Designing a minibinder against a Bet v1-like protein

This site poses a problem of mixed chemistry. Aromatic and aliphatic side chains from the target's strands and loops lie beside acidic loop residues and a helix rich in charges, so a binder has to cover greasy surface without leaving charged groups buried and unpaired. The target is a Bet v1-like protein from leotiomyceta, and the binder is a helical miniprotein of 89 residues. Nothing here is measured, and all structures and effects on binding are a model's predictions.

Target sequence: MPSKLTSTSVTESAVINAPVSKVWSMVQLKNFQNFFVDINKTEILPSEDLQKEVIRWTFDDGTILDVREEEYSNIKNYMSFHIVQCQPYGLPYTGVLTTICLYPITSRAAEGGTFVQWSGHYTADANEEVIADGHIKRREALGLLANAVEKS

Starting binder: SEEEYIRTVIEKMRRFLNKALSDPKVSDDAKAELREIKKEYEAVAANGLDPTALSEVARKHFRAVTKYPPRSPETDELMEEVAFYAVRT

Predicted complex (target, then binder):
Amino acid sequence: MPSKLTSTSVTESAVINAPVSKVWSMVQLKNFQNFFVDINKTEILPSEDLQKEVIRWTFDDGTILDVREEEYSNIKNYMSFHIVQCQPYGLPYTGVLTTICLYPITSRAAEGGTFVQWSGHYTADANEEVIADGHIKRREALGLLANAVEKS
Amino acid sequence: SEEEYIRTVIEKMRRFLNKALSDPKVSDDAKAELREIKKEYEAVAANGLDPTALSEVARKHFRAVTKYPPRSPETDELMEEVAFYAVRT
Repeated sequence: MPSKLTSTSVTESAVINAPVSKVWSMVQLKNFQNFFVDINKTEILPSEDLQKEVIRWTFDDGTILDVREEEYSNIKNYMSFHIVQCQPYGLPYTGVLTTICLYPITSRAAEGGTFVQWSGHYTADANEEVIADGHIKRREALGLLANAVEKS
Repeated sequence: SEEEYIRTVIEKMRRFLNKALSDPKVSDDAKAELREIKKEYEAVAANGLDPTALSEVARKHFRAVTKYPPRSPETDELMEEVAFYAVRT
């Protein structure tokens, strides 16, 4: 039988010991610098009419990511963004939509914390190496986020 | 598996580093830095294949090669590979 298990998506998750409101304020694109500790500069780039602003993250190693928010729900605490551009070298896939979803934990041992899902949905040209790398980097991002919000 | 992926990346980076270390166009100062980076990849392999440690070494590696690469299409391809492992996507 042909395989039906072809995935171009990645999901990683964590329980973060901080209220949803604190985590939510941190995961805004302009605020990533506060937990992606190797971002040294954040800029708002001009955009064409009717398009959302592009946020530029400049990293300590000279890498630049331009990102644009696609979806945002302050009520449901989820947002999505895509990578508009990567410098100095492009990525080995056409696109990825990153989605971050937050859920308050309302009972049991983790009550008062936040369950976070951090997902990526890639274009079909993403290979197995890209998917493996995507898992690693999203787990790293969740750890950085947790470190930032749990310390204060 | 993730461990197989990390080992594959380290082996690929070791091969890139060995090429640079044997290249007479690469300065002695650059080679000294690259030898330290090679030791860091080896430490990742020896100490549990930690993905965060791998990413940190890849960022150091990318910064190093942007300072001192021999310029060729082959070198640009290698730099693109290192950049991919270094960037936070």

Each trial mutates the baseline, meaning the best design so far, and is compared with it.

Trial 1 evaluates Tyr85→Ala/Arg88→Pro, and the predicted effect on binding is strongly unfavorable. In the baseline, binder Tyr85 hydrogen-bonds to target Glu129, while binder Arg88, in the C-terminal tail, lies against target Phe36 and Phe59 and forms salt bridges with Asp38 and Glu140. The variant has no reliable pose, and the damage cannot be divided between the mutations.

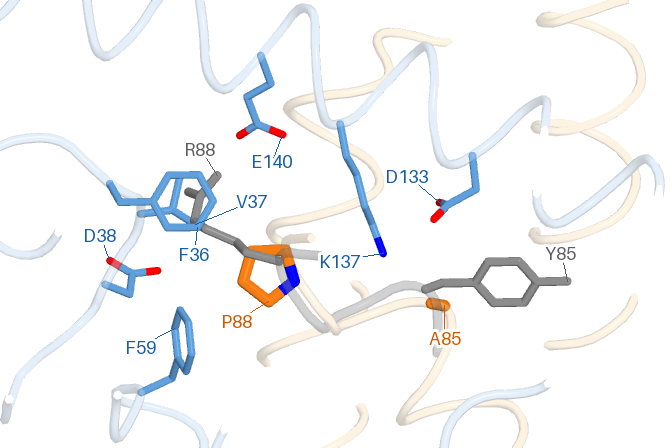
Arg88→Pro and Tyr85→Ala near target Phe36, Asp38, Phe59 and Glu140, with old side chains gray, new ones orange and target residues blue. These views use one predicted model apiece and draw its polar contacts as dashes; the text counts only contacts that most of the models share.

With Arg63→Lys/Phe84→Leu in place for trial 2, the binder is predicted to fall far below the baseline. Binder Lys63 still touches target Asp61, and binder Leu84, on the fourth helix, keeps the ring's contacts with target Pro92, Val130 and Asp133. Binder Tyr85 stops packing against target Glu129, but such modest shifts do not explain so large a drop.

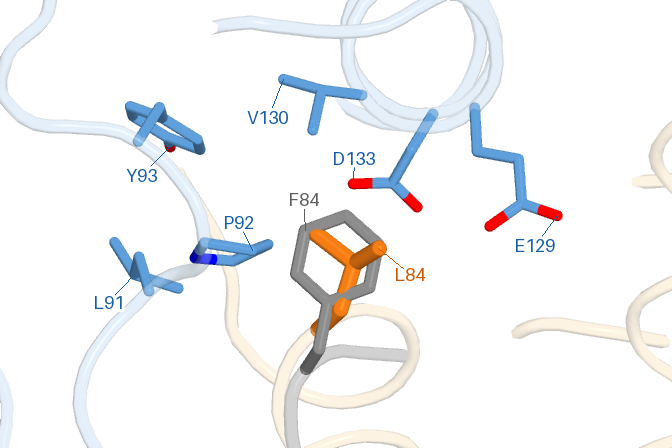
Phe84→Leu beside target Pro92, Val130 and Asp133.

In trial 3, Met79→Phe/Arg88→Met makes the design bind much worse in the model. Binder Met79 normally rests on target Tyr89. Phenylalanine is stiffer there, and methionine at binder position 88 cannot form salt bridges, but the variant is not placed with enough confidence to show what either does.

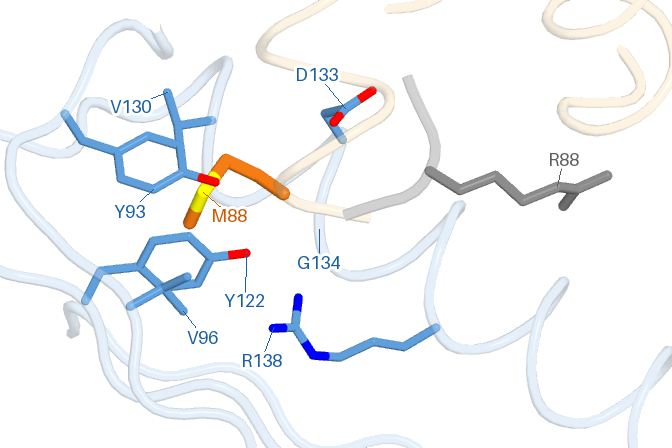
Arg88→Met, with the variant laid onto the baseline pose, near target Tyr93, Val130 and Asp133.

Lys12→Glu/Ala83→Ile, trial 4, is likely a major setback for predicted binding. Binder Lys12, on the first helix, pairs with target Glu129, and binder Ala83 sits against target Tyr89. Charge repulsion and crowding are both plausible causes, though there is no trustworthy pose to check them against.

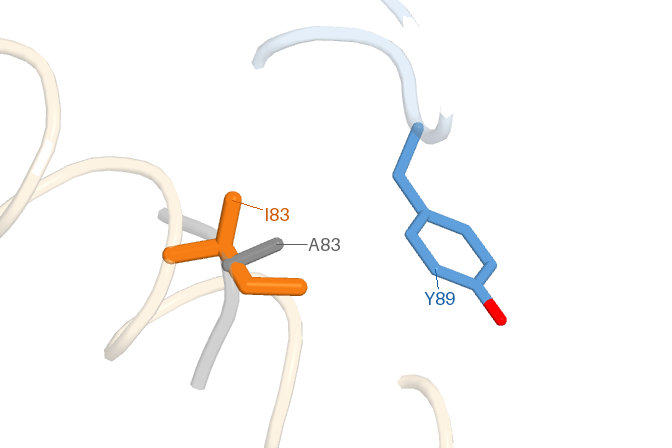
Ala83→Ile beside target Tyr89, with the variant overlaid on the baseline pose.

In trial 5, it seems that Ser55→Leu/Arg88→Pro is favorable to computed binding. Binder Ser55, on the third helix, only grazes target Glu140, whereas leucine settles against Ile136, Lys137 and Glu140 of the target helix. Even charged side chains have hydrocarbon stems that a leucine can cover. Binder Pro88 gives up arginine's salt bridges and fits against target Phe36, Val37 and Phe59, a nonpolar patch suited to its ring.

Neither mutation is tested alone, so they share the credit and both enter the baseline. Since Pro88 also appears in trial 1, suspicion for that loss now leans toward Tyr85→Ala.

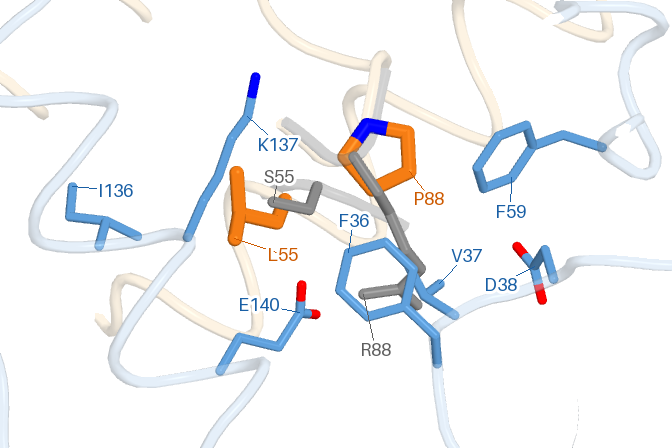
Arg88→Pro and Ser55→Leu with target Phe36, Val37, Phe59, Ile136, Lys137 and Glu140.

As for Leu55→Phe/Thr89→Ile in trial 6, the binder is expected to hold the target more loosely. Binder Phe55 keeps target Ile136 and Lys137 but loses Glu140. At the binder's terminus, Ile89 trades target Ile83 and Leu91 for Phe36, Trp57 and Leu65. A flat ring may follow the target helix less well than leucine, although the altered tail could also be responsible.

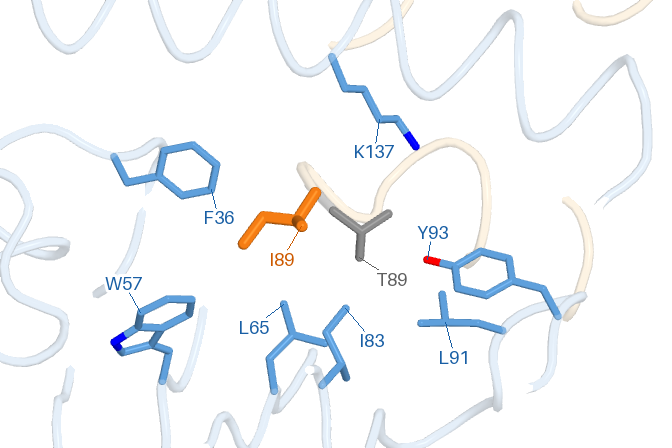
Thr89→Ile among target Phe36, Trp57, Leu65, Ile83 and Leu91.

Trial 7 tests Pro51→Trp/Phe84→Tyr, and the model's call is strongly unfavorable. Binder Trp51 extends proline's contact with target Ile136 to Arg139 and Glu140. Binder Tyr84, however, loses target Glu129 and Val130, which phenylalanine touches in this baseline, and binder Thr89 leaves target Ile83 and Leu91. The added bulk may gain local contact at the expense of the overall fit.

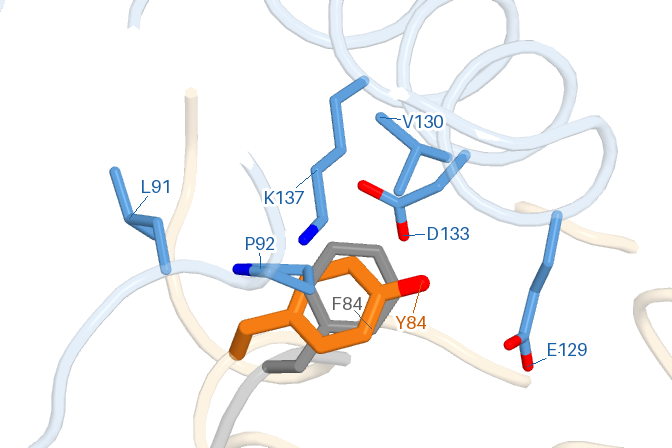
Phe84→Tyr near target Pro92, Glu129, Val130 and Asp133.

Carrying Arg63→Lys/Phe84→Arg in trial 8, the modelled binder appears to underperform the baseline. Binder Arg63 now has salt bridges to target Asp38 and Asp60, and lysine retains only the Asp60 pairing. Binder Arg84 keeps target Pro92 and the backbone hydrogen bond to Lys137, but no longer lies along Glu129, Val130 and Asp133. Acidic neighbors apparently do not guarantee that a cation can replace a ring.

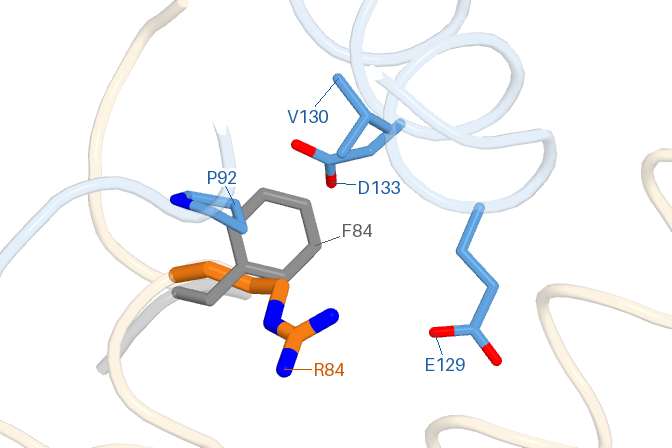
Phe84→Arg with target Pro92, Glu129, Val130 and Asp133.

For trial 9, the prediction is that Met79→Trp/Tyr85→Trp makes binding far worse. Binder Trp79 still meets target Tyr89, although binder Phe62 loses its hold on that ring. Binder Trp85 keeps the backbone hydrogen bond to target Lys137 but neither packs against Glu129 nor hydrogen-bonds to it. This fits a role for the tyrosine hydroxyl without isolating it.

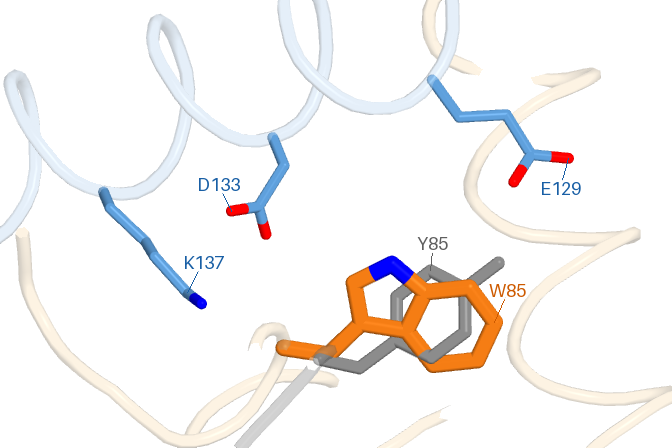
Tyr85→Trp beside target Glu129, Asp133 and Lys137.

Tyr5→Phe/Phe84→Ser, trial 10, is computed to be a large setback. Binder Phe5 covers the same target residues as tyrosine, namely Glu129, Ala132, Asp133 and Ile136, but lacks the hydroxyl that bonds to Asp133. Binder Ser84 loses the ring's packing against target Glu129, Val130 and Asp133. Each mutation removes contact with the same helix, so either could matter.

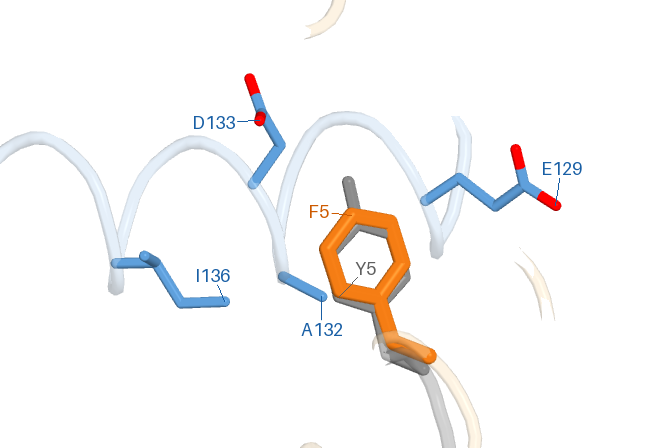
Tyr5→Phe against target Glu129, Ala132, Asp133 and Ile136.

In trial 11, Ala83→Gly/Pro88→Ser seems unfavorable to predicted binding. Binder Gly83 replaces alanine's packing against target Tyr89 with a backbone hydrogen bond, and binder Ser88 keeps target Phe36 while losing Val37 and Phe59. Less nonpolar surface is covered, and both mutations probably make the backbone more flexible and so costlier to order.

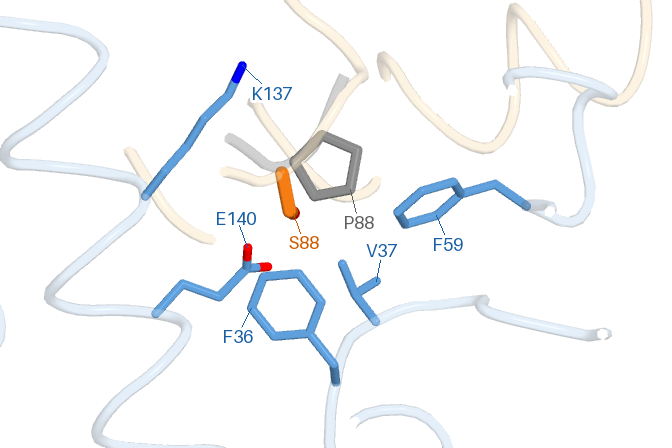
Pro88→Ser near target Phe36, Val37 and Phe59.

Regarding Pro88→Tyr/Thr89→Met in trial 12, the design is predicted to bind about as well as the baseline. Binder Tyr88 hydrogen-bonds to target Asp38 and keeps Phe59, but gives up Phe36 and Val37. Binder Met89 leaves threonine's partners for a hydrophobic cluster of target Phe32, Phe36, Trp57, Leu65 and Phe81. A gain and a loss may be cancelling, or both changes may be neutral. Neither is carried forward.

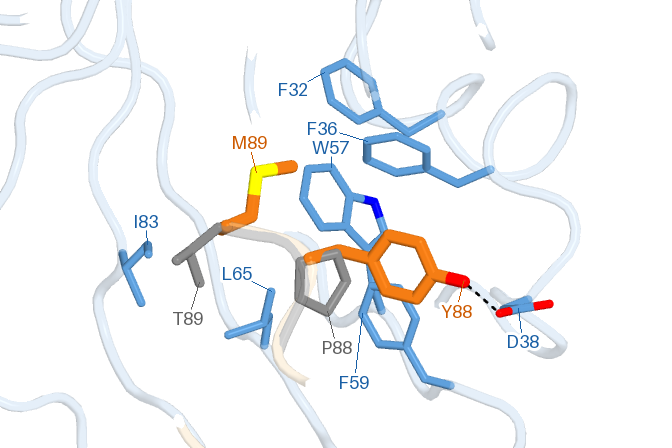
Thr89→Met and Pro88→Tyr with target Phe32, Phe36, Asp38, Trp57, Phe59 and Leu65.

Trial 13 assesses Tyr5→Asn/Pro88→Ala, and the computed verdict is strongly unfavorable. No dependable pose emerges. Asparagine is presumably too short to span the target helix as binder Tyr5 does, and alanine offers less than proline to the patch around target Phe36.

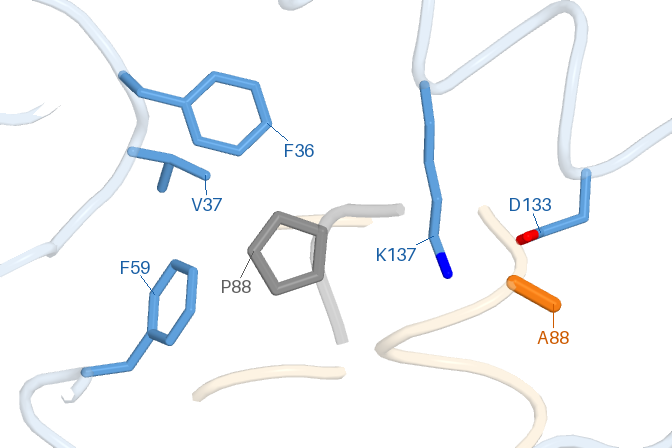
Pro88→Ala near target Phe36, Val37 and Phe59, with the variant superimposed on the baseline pose.

With Glu2→Trp/Tyr5→Met in trial 14, the binder is expected to trail the baseline badly. Binder Glu2 ordinarily touches target Ile136 and pairs with Arg139. The new side chains can reproduce neither that salt bridge nor the hydroxyl bond from binder Tyr5 to target Asp133. That may be the cause, but the variant's placement is too uncertain to tell.

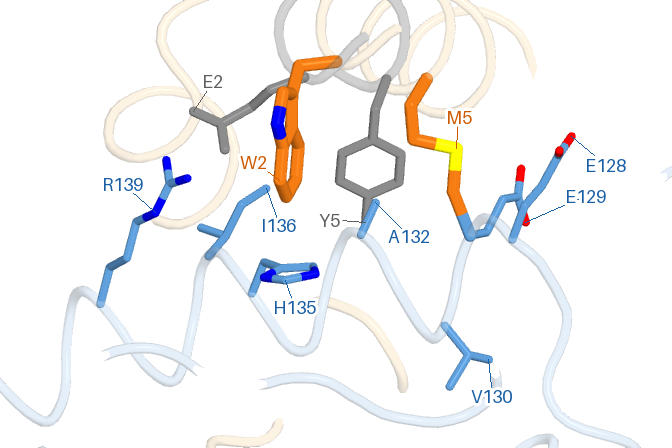
Tyr5→Met and Glu2→Trp with target Glu129, Ala132, Ile136 and Arg139.

In trial 15, Leu55→Lys/Tyr85→Arg makes modelled binding much weaker. Binder Lys55 exchanges leucine's packing for salt bridges to target Asp38 and Glu140, while binder Arg59 switches from target Glu140 to Asp38. Binder Arg85 abandons target Glu129 for the backbone of target Tyr89 and Gly90. New polar bonds must repay the cost of shedding water, and these may not make up for the lost packing.

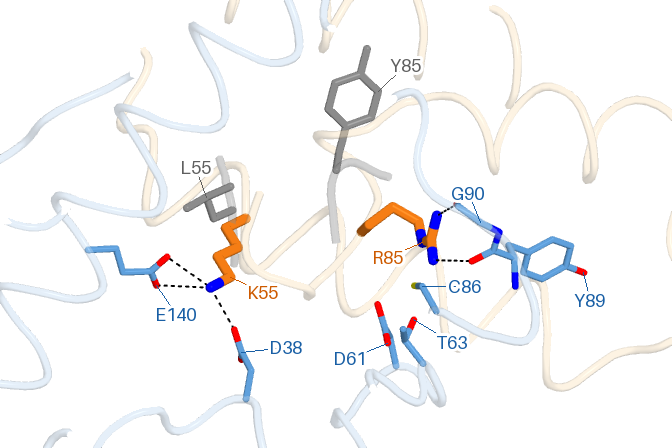
Tyr85→Arg and Leu55→Lys with target Asp38, Tyr89, Gly90 and Glu140.

Arg63→Glu/Phe84→Ile, trial 16, is likely a setback according to the model. Binder Glu63 loses arginine's salt bridges and puts a negative charge against target Asp60 and Asp61. Binder Ile84 reaches target Pro92 and Val130 but misses Glu129 and Asp133. Repulsion and poorer coverage could each contribute.

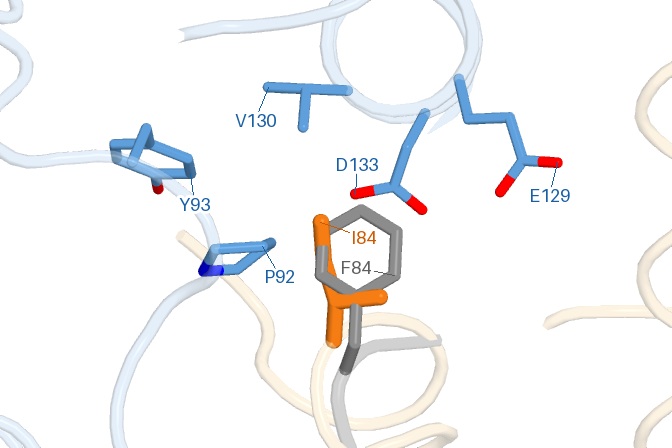
Phe84→Ile beside target Pro92, Glu129, Val130 and Asp133.

In trial 17, it seems that Val87→Asn/Thr89→Met is favorable to predicted binding. Binder Asn87 trades valine's contacts with target Thr63, Leu65 and Cys86 for Leu91, keeping the backbone hydrogen bond to target Lys137. Binder Met89 leaves target Leu91, retains Ile83 and adds Phe36, Leu65 and Phe81. Its long, flexible side chain plausibly fills this hydrophobic region better than threonine. The same methionine brings no net gain in trial 12, however, so its neighbors probably matter. Both mutations are kept.

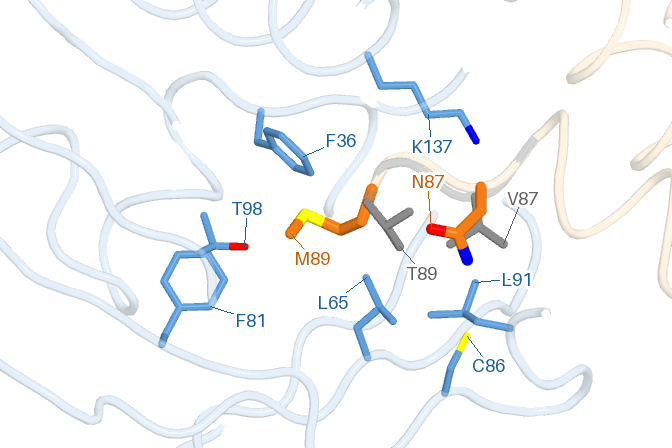
Thr89→Met and Val87→Asn among target Phe36, Leu65, Phe81, Leu91 and Lys137.

The best design overall is therefore Ser55→Leu/Val87→Asn/Arg88→Pro/Thr89→Met. It is predicted to bind far better than the starting binder, and its interface is modelled with confidence.

Final binder: SEEEYIRTVIEKMRRFLNKALSDPKVSDDAKAELREIKKEYEAVAANGLDPTALLEVARKHFRAVTKYPPRSPETDELMEEVAFYANPM

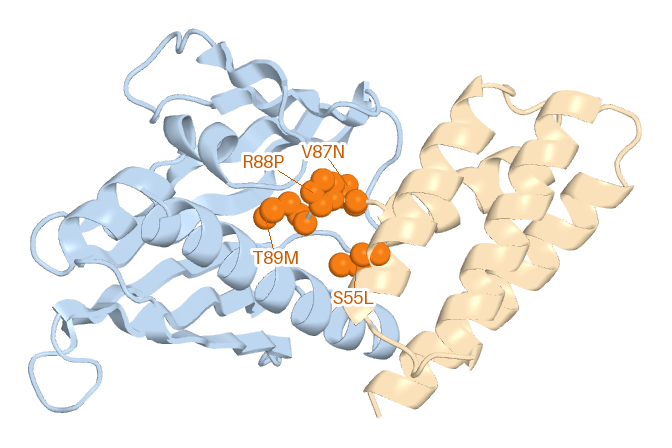
The whole final complex, with the target pale blue, the binder pale orange and side chains that differ from the start as orange spheres.

For this target, the predictions favor nonpolar side chains of moderate size, held within a set of polar anchors. Binder Leu55 covers the target helix around Ile136, binder Pro88 meets target Phe36, Val37 and Phe59, and binder Met89, accompanied by Asn87, reaches the hydrophobic strand residues. The predictions also favor keeping the binder's aromatics: Tyr5 bonded to target Asp133, Tyr85 bonded to target Glu129, and Phe84 against target Pro92 and Val130. Every variant that replaces one of these fares worse, although always alongside a second mutation.

Around that core, the favored design pairs binder Glu2, Lys12, Arg59 and Arg63 with target Arg139, Glu129, Glu140 and Asp38, respectively. It also offers backbone hydrogen bonds to target Lys137 and keeps binder Met79 and Ala83 against target Tyr89. With the same caution about paired mutations, the predictions argue against bulky rings at binder positions 2, 51, 55 and 79, against acids facing the target's acids, and against giving up packing at binder positions 55, 84 or 85 for an extra positive charge.